# Substitutions in a minibinder against a Sphingomonas thioesterase domain-containing protein

The target is a thioesterase domain-containing protein from Sphingomonas.

Target sequence: MAIWTRPIDLAQLNTLGEGVLPGLLEIEFTDHGDDWLRARMPVGRKVHQPFGRLHGGASVVLAETVASVAGAMAVPDGKVTVGLDINANHVRAARDGYVHATAKAEQLGRTTQVWTIRIEDDAGKLICLSRMTAAVIDAAAG

Starting binder sequence: SWVVLNIYVDGATKKELQRTIRLVKRILKSKRFKDSKALKEGLKYLEENEDSPENVKKNILVVAS

Folding the sequences together gives this model.
């Protein structure tokens, strides 16, 4: 049923980015389901490329943030995830409003996780499609 | 890339709490988490409440370097 190995507390998750990149971009976790986590990011001057459209790199920051946090909530006690690869296909422009990233679990293996992240505008149109692969490792390693 | 650790306890047996304490101690020896104030404070809270494990409520959420 649910993939989460601990409760999802959105207010607590929203503290993770304070004072650093996710917080500077105003990324906010908004809801979750049994196998997905969602966050939004406002589209304004902070994340525009030179011609006033959402910068593709900012979409990747949003995608990686949501998937990384989701992965951490889905591992056994004492494990963490380390992102290995993220890709992105930028398929539609966005200029204002919000973009909404939904990270959905595709594979939750013992040693690897695969997440798909769909970023949509306020109208539900796809802006960016990403896949993230993460390694599952012992939190005490290193 | 983000490395996020979440240690969650909401009521435990003594055996479960002792296991969690050992786990947090081991994590605090790692390069990623050795300087985590939240883990050190969480450990202190867990140890101070070891005699009342059923009353322990703690949610430690941290990002590694």
């Amino acid at each position: 049923m649910a993939i989460w190995t601990r409760p999802i507390d959105l207010a607590q998750l929203n503290t993770l980015g304070e004072g650093v990149l996710p917080g500077l971009l105003e990324i906010e976790f908004t809801d979750h389901g049994d196998d997905w986590l969602r966050a939004r990011m406002p589209v304004g001057r902070k994340v525009h490329q030179p011609f006033g459209r959402l910068h593709g790199g900012a979409s990747v920051v949003l995608a990686e943030t949501v998937a990384s946090v989701a992965g951490a909530m889905a591992v056994p006690d004492g494990k963490v995830t380390v992102g290995l690869d993220i890709n992105a296909n930028h398929v539609r422009a966005a200029r204002d409003g919000y973009v909404h990233a939904t990270a959905k679990a595709e594979q939750l293996g013992r040693t690897t996780q695969v997440w798909t992240i769909r970023i949509e505008d306020d109208a539900g149109k796809l802006i960016c499609l990403s896949r993230m692969t993460a390694a599952v490792i012992d939190a005490a390693a290193g | 890339s983000w490395v996020v650790l979440n240690i969650y306890v909401d009521g435990a047996t003594k055996k479960e709490l002792q296991r969690t304490i050992r786990l947090v101690k081991r994590i605090l020896k790692s390069k990623r988490f050795k300087d985590s104030k939240a883990l050190k404070e969480g450990l202190k809270y867990l140890e101070e409440n070891e005699d009342s494990p059923e009353n322990v409520k703690k949610n430690i959420l941290v990002v590694a370097s």

All structures and binding changes described here are computational predictions, not experimental observations.

## The target's C-terminal tail and Gln12 helix

Step 1 changes binder leucine 5 to isoleucine, serine 30 to proline and phenylalanine 33 to tyrosine, and is predicted to be very harmful. Originally, Leu5 and Phe33 rest against target Val80, and Ser30 against target Ala140. The variant cannot be placed reliably on the target, and no single substitution can be blamed. The starting sequence remains the working design.

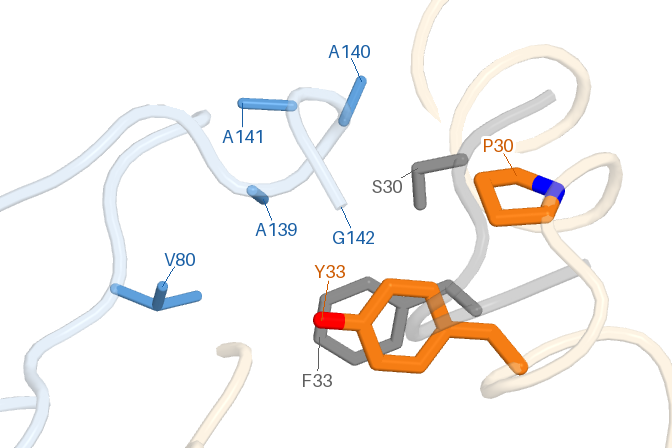
Serine 30 to proline and phenylalanine 33 to tyrosine, with old side chains gray, new ones orange, and target Val80 and Ala139 through Gly142 blue. Only one of the repeated predictions is pictured each time, with dashes for its possible hydrogen bonds; the text counts only contacts that most of the models share.

In step 2, binder leucine 61 to lysine is predicted to be strongly harmful. Leu61 lies against target Gln12, Leu13 and Leu16. Lysine gains a hydrogen bond to Gln12 but loses Leu13, suggesting that a charged group suits this largely nonpolar helix face poorly. Leucine stays.

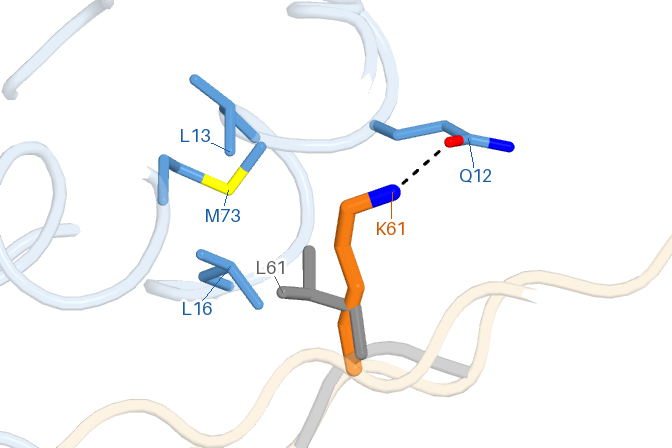
Leucine 61 to lysine, beside target Gln12, Leu13, Leu16 and Met73.

Step 3, binder asparagine 59 to aspartate, is predicted to be harmful. Aspartate forms a salt bridge with target Arg6 and still hydrogen-bonds to target Gln12, but the bond from its backbone to Gln12 disappears. The new charge pair may not repay that loss and the cost of shedding water. The substitution is dropped.

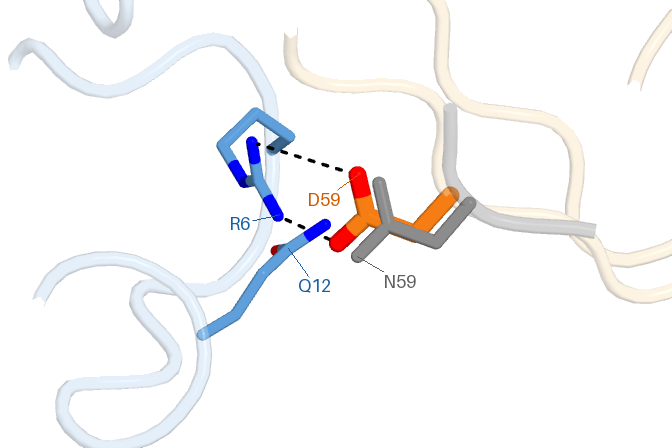
Asparagine 59 to aspartate, with target Arg6 and Gln12.

Changing binder isoleucine 27 to tyrosine in step 4 is predicted to be very harmful. Ile27, in the binder's first helix, touches target Ala139, whereas the variant has no dependable bound arrangement. The ring may be too bulky for this space, and isoleucine is retained.

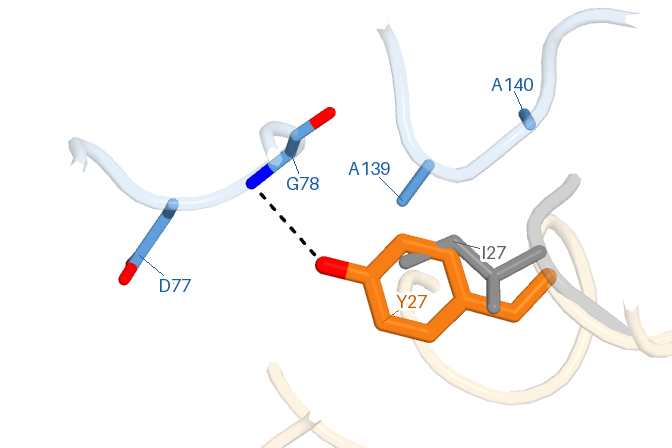
Isoleucine 27 to tyrosine, near target Asp77, Gly78, Ala139 and Ala140.

## The binder's loops and second strand

Step 5 combines binder tryptophan 2 to phenylalanine, leucine 46 to phenylalanine and leucine 61 to tyrosine, a set predicted to be helpful. The smaller Phe2 keeps target Pro22, Ser68 and Val69 but gives up Leu16 and Thr65. Tyr61 preserves leucine's contacts and also reaches target Met73, plausibly covering more nonpolar surface. Position 46, in the binder's second helix, has no persistent target contact before or after. The effects cannot be separated, and all three substitutions enter the working design.

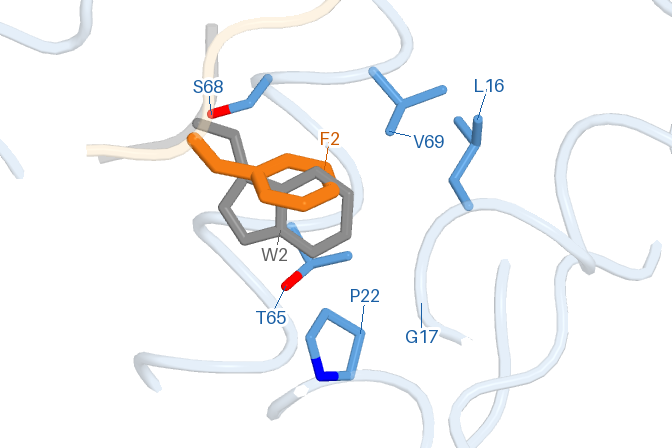
Tryptophan 2 to phenylalanine, among target Leu16, Pro22, Thr65, Ser68 and Val69.

In step 6, binder phenylalanine 2 to threonine, arginine 26 to tyrosine and tyrosine 61 to phenylalanine are together predicted to be highly harmful. They remove the ring beside target Pro22, the charge paired with target Asp138 and the hydroxyl of Tyr61. Any of these losses could matter, but no reliable complex emerges to distinguish them. None is kept.

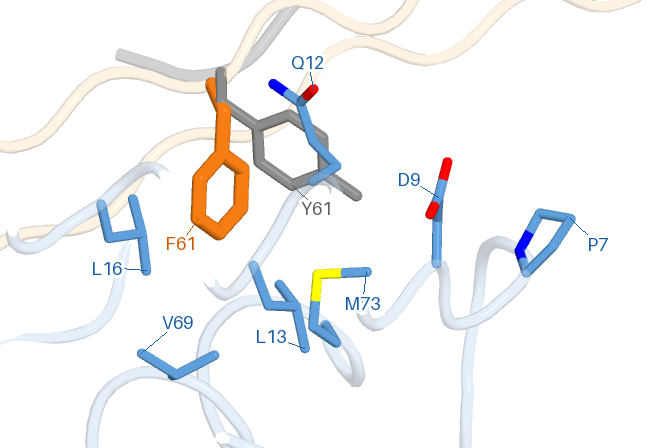
Tyrosine 61 to phenylalanine, with target Asp9, Gln12, Leu13, Leu16 and Met73.

Step 7 takes binder lysine 31 to arginine, phenylalanine 33 to threonine and tyrosine 61 to arginine, and is predicted to be very harmful. The binder's placement becomes uncertain. Phe33 had touched target Val80 and Ala139, and Tyr61 target Leu13, Leu16 and Met73, so polar replacements probably match these nonpolar partners badly. The working design is unchanged.

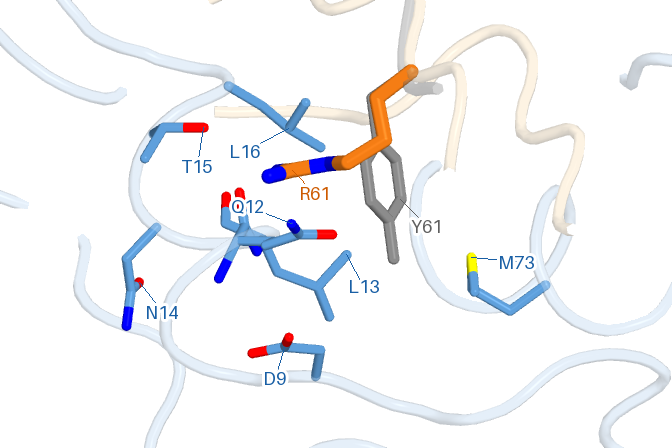
Tyrosine 61 to arginine, overlaid on the earlier design's pose, near target Asp9, Gln12, Leu13, Leu16 and Met73.

## The binder's first strand and its surroundings

In step 8, binder asparagine 6 to arginine, phenylalanine 33 to tryptophan and valine 63 to methionine are jointly predicted to be helpful. Asn6 had hydrogen-bonded to target Arg6. The longer arginine still lies against target Arg6 and Met73, but bonds instead to target Thr5 and the Val75 backbone. It also forms a salt bridge with target Asp77, which may offset repulsion between the two arginines.

Binder Trp33 trades nonpolar contacts for a hydrogen bond to the backbone of target Ala139, while Met63 stays on target Leu16. Elsewhere, binder Tyr61 gains a bond to the backbone of target Asp9. All three substitutions are carried forward, with the credit undivided.

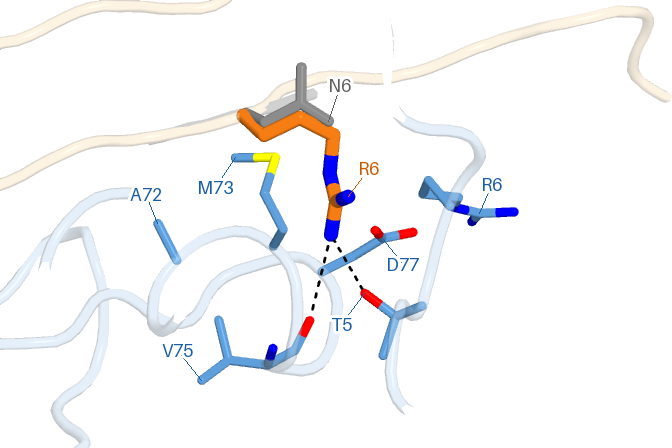
Asparagine 6 to arginine, with target Thr5, Arg6, Met73, Val75 and Asp77.

Step 9 changes binder arginine 6 to leucine, serine 30 to tyrosine and valine 62 to histidine, which is predicted to be severely harmful. No trustworthy bound structure results. Leucine cannot reproduce arginine's polar bonds, although added bulk beside target Ala140, or replacing a valine that only grazes target Leu16, could also contribute. The set is discarded.

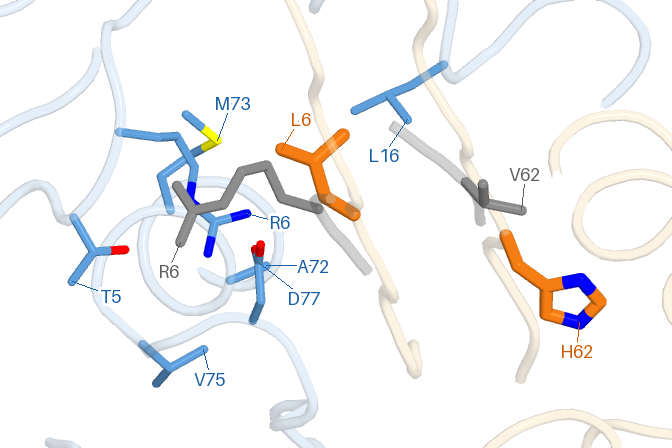
Arginine 6 to leucine and valine 62 to histidine, with target Thr5, Arg6, Leu16, Met73 and Asp77.

Binder leucine 5 to aspartate, in step 10, is predicted to be very harmful. Leu5 sits against target Val80, and the variant finds no convincing position on the target. Burying a carboxylate beside valine is probably costly, and aspartate also tends to destabilize strands. Leucine remains.

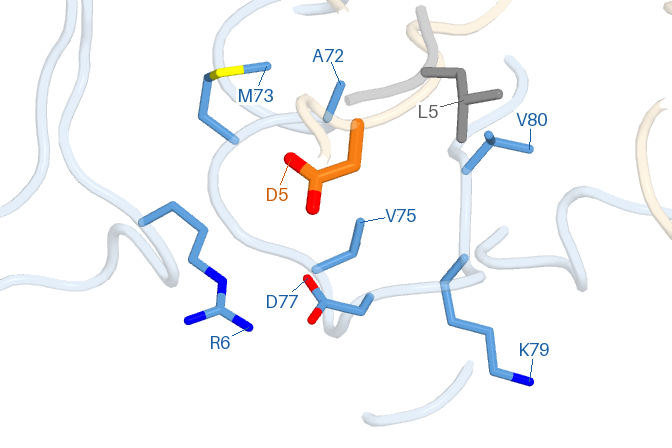
Leucine 5 to aspartate, superimposed on the earlier design's pose, near target Val75, Asp77, Lys79 and Val80.

## Around target Ala139 and Pro7

Step 11, binder isoleucine 27 to valine, is predicted to be helpful. Both residues touch target Ala139, so the contacts do not explain the gain. Taken with the tyrosine result, it suggests a preference for a compact side chain here. Val27 joins the working design.

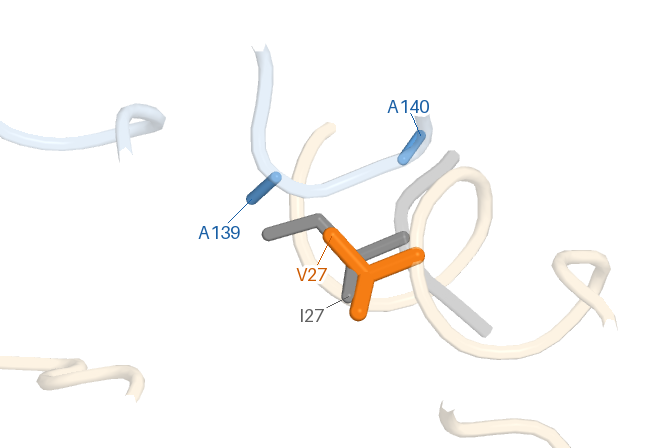
Isoleucine 27 to valine, beside target Ala139 and Ala140.

Step 12 returns binder phenylalanine 2 to tryptophan, arginine 6 to asparagine and tyrosine 61 to leucine, and is predicted to be strongly harmful. Trp2 now meets target Leu21, Pro22 and Glu64. Asn6 lacks the links to target Thr5, Val75 and Asp77, and Leu61 loses target Asp9 and Met73. These combined losses plausibly explain the decline, and the reversions are rejected.

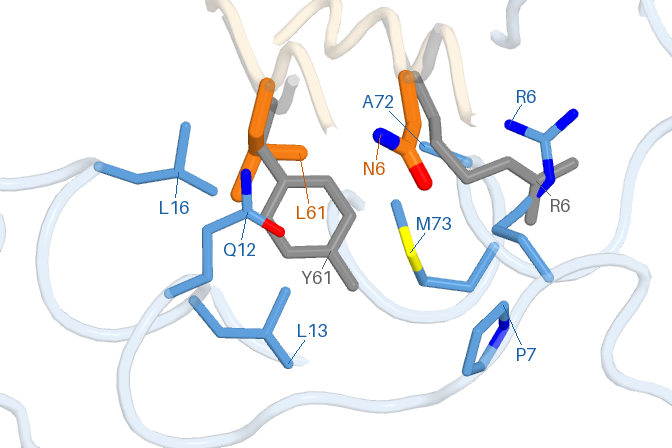
Tyrosine 61 to leucine and arginine 6 to asparagine, with target Arg6, Gln12, Leu13, Leu16 and Met73.

In step 13, binder tyrosine 8 to leucine is predicted to be very harmful. Tyr8, on the first strand, covers target Arg6 and Pro7, but leucine reaches only Arg6. Binder Asn59 and Tyr61 also lose their bonds to target Gln12 and Asp9. Aromatic rings pair well with proline, and this one may steady neighboring contacts. It is retained.

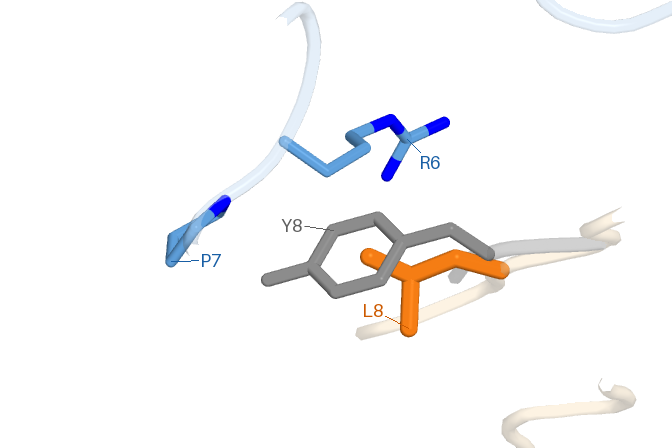
Tyrosine 8 to leucine, next to target Arg6 and Pro7.

Changing binder tryptophan 33 to valine in step 14 is predicted to be highly harmful. Valine's side chain cannot hydrogen-bond to the backbone of target Ala139, and the binding geometry becomes uncertain. Because phenylalanine supports a complex without that bond, lost bulk may matter too. Trp33 stays.

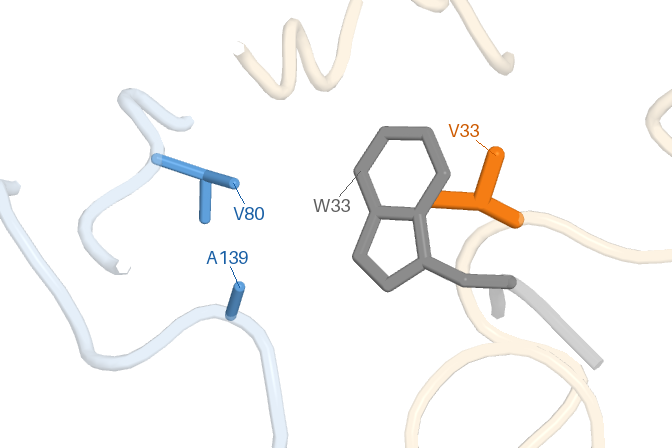
Tryptophan 33 to valine, with target Val80 and Ala139.

## The target's two terminal loops

Step 15 combines binder tyrosine 8 to lysine, arginine 32 to phenylalanine and tyrosine 61 to phenylalanine, and is predicted to be very harmful. It removes the ring on target Pro7 and the groups bonding to the target backbone at Ala141 and Asp9. Without a reliable complex, the cause stays unresolved. Nothing is adopted.

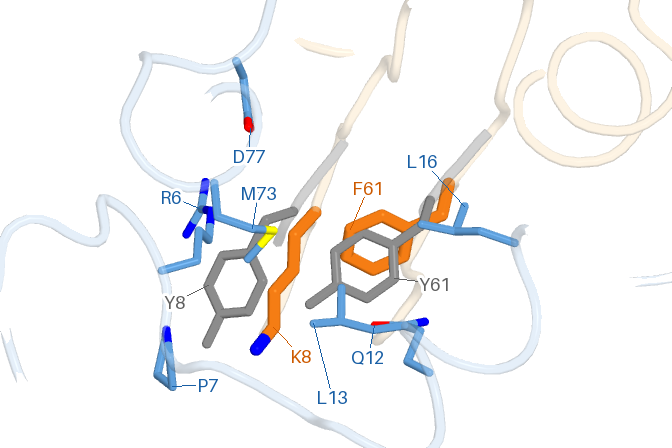
Tyrosine 61 to phenylalanine and tyrosine 8 to lysine, with target Arg6, Pro7, Gln12, Leu16, Met73 and Asp77.

In step 16, binder serine 1 to tyrosine, valine 3 to tyrosine and arginine 6 to leucine are predicted to be severely harmful as a group. The variant has no well-defined placement. New rings might crowd the target strand from Val80 to Gly83, while leucine again forfeits the salt bridge to target Asp77. The working design stands.

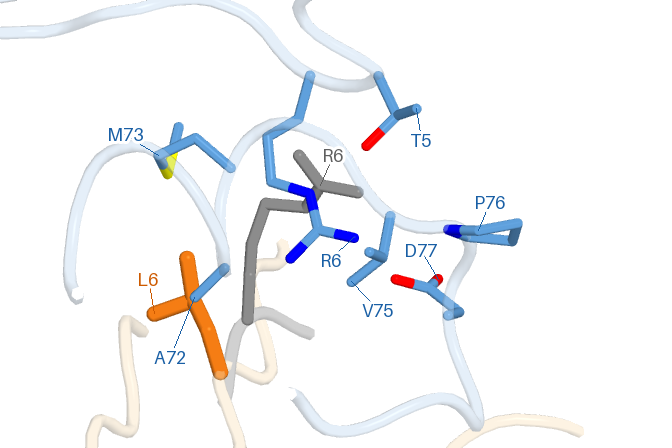
Arginine 6 to leucine, near target Thr5, Arg6, Met73, Val75 and Asp77.

Step 17, binder tyrosine 61 to phenylalanine alone, is predicted to be very harmful. The ring still meets target Gln12, Leu13, Leu16 and Met73, but its contact and hydrogen bond with Asp9 vanish. Binder Arg6 also loses its bonds to target Val75 and Asp77. The hydroxyl therefore appears to help align the wider interface, and tyrosine is kept.

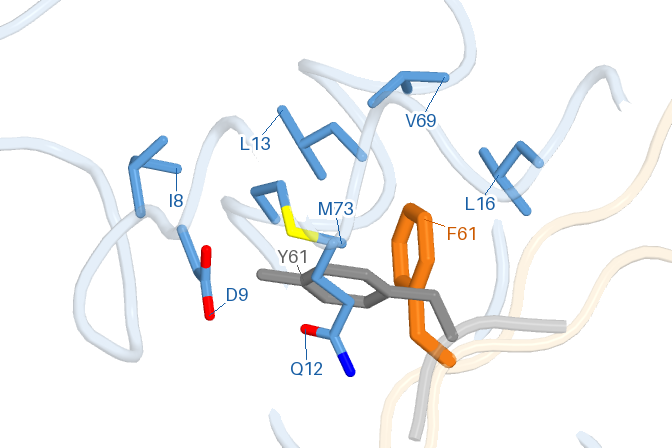
Tyrosine 61 to phenylalanine, among target Ile8, Asp9, Gln12, Leu13, Leu16 and Met73.

Binder arginine 6 to isoleucine, tyrosine 8 to leucine and methionine 63 to isoleucine make up step 18, which is predicted to be strongly harmful. Ile6 retains only target Met73, Leu8 loses target Pro7, and Ile63 stays on target Leu16. The position 8 substitution is damaging by itself, so the share of the others is unknown. All are dropped.

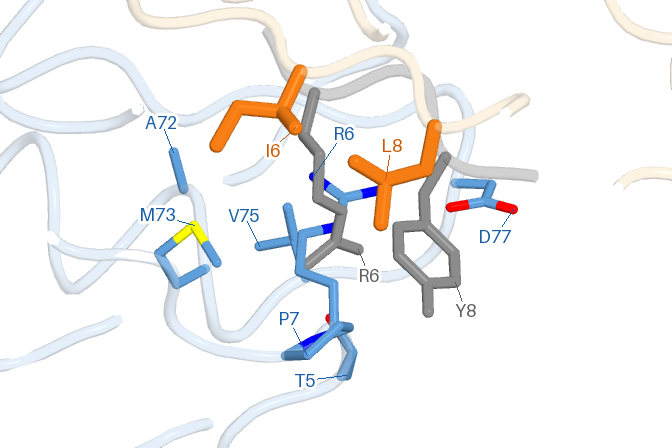
Arginine 6 to isoleucine and tyrosine 8 to leucine, with target Thr5, Arg6, Pro7, Met73 and Asp77.

In step 19, binder arginine 32 to glutamine is predicted to be very harmful. This loop residue exchanges a hydrogen bond to the backbone of target Ala141 for simple contact with Gly142, and binder Val27 loses target Ala139. Arginine's reach or charge may help hold the target's tail in place, and it is retained.

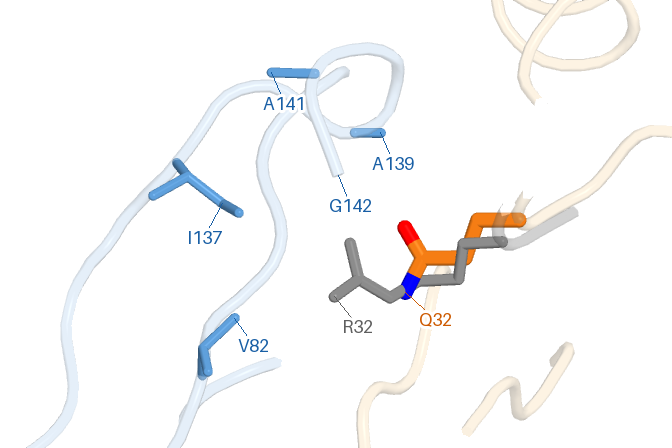
Arginine 32 to glutamine, near target Ala139, Ala141 and Gly142.

## The interface as a whole

The best design is the working design from step 11, predicted to bind far better than the start and with a confidently modelled interface. It carries tryptophan 2 to phenylalanine, asparagine 6 to arginine, isoleucine 27 to valine, phenylalanine 33 to tryptophan, leucine 46 to phenylalanine, leucine 61 to tyrosine and valine 63 to methionine.

Final binder sequence: SFVVLRIYVDGATKKELQRTIRLVKRVLKSKRWKDSKALKEGLKYFEENEDSPENVKKNIYVMAS

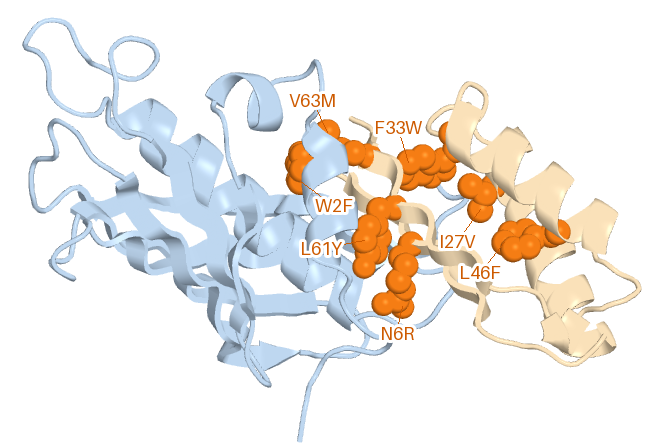
The final complex, with the target pale blue, the binder pale orange and side chains that differ from the start as orange spheres.

The predictions favor a binder that covers the target's nonpolar patches while hydrogen-bonding to its loop backbones. Single substitutions give the clearest support to binder Tyr61, with its ring on the target's Gln12 helix and its hydroxyl at Asp9, to an aromatic residue at position 8 against target Pro7, and to a nonpolar one at position 5 against target Val80. Along the target's tail, they favor compact Val27, long, positively charged Arg32 and bulky Trp33 in the binder.

Binder Arg6, reaching target Asp77, also appears favorable, but like Phe2, Phe46 and Met63 it is supported only in combination. The predictions disfavor charged residues at binder positions 5 and 61, a large ring at 27, aspartate at 59, smaller side chains at 8, 32 and 33, and removal of the Tyr61 hydroxyl.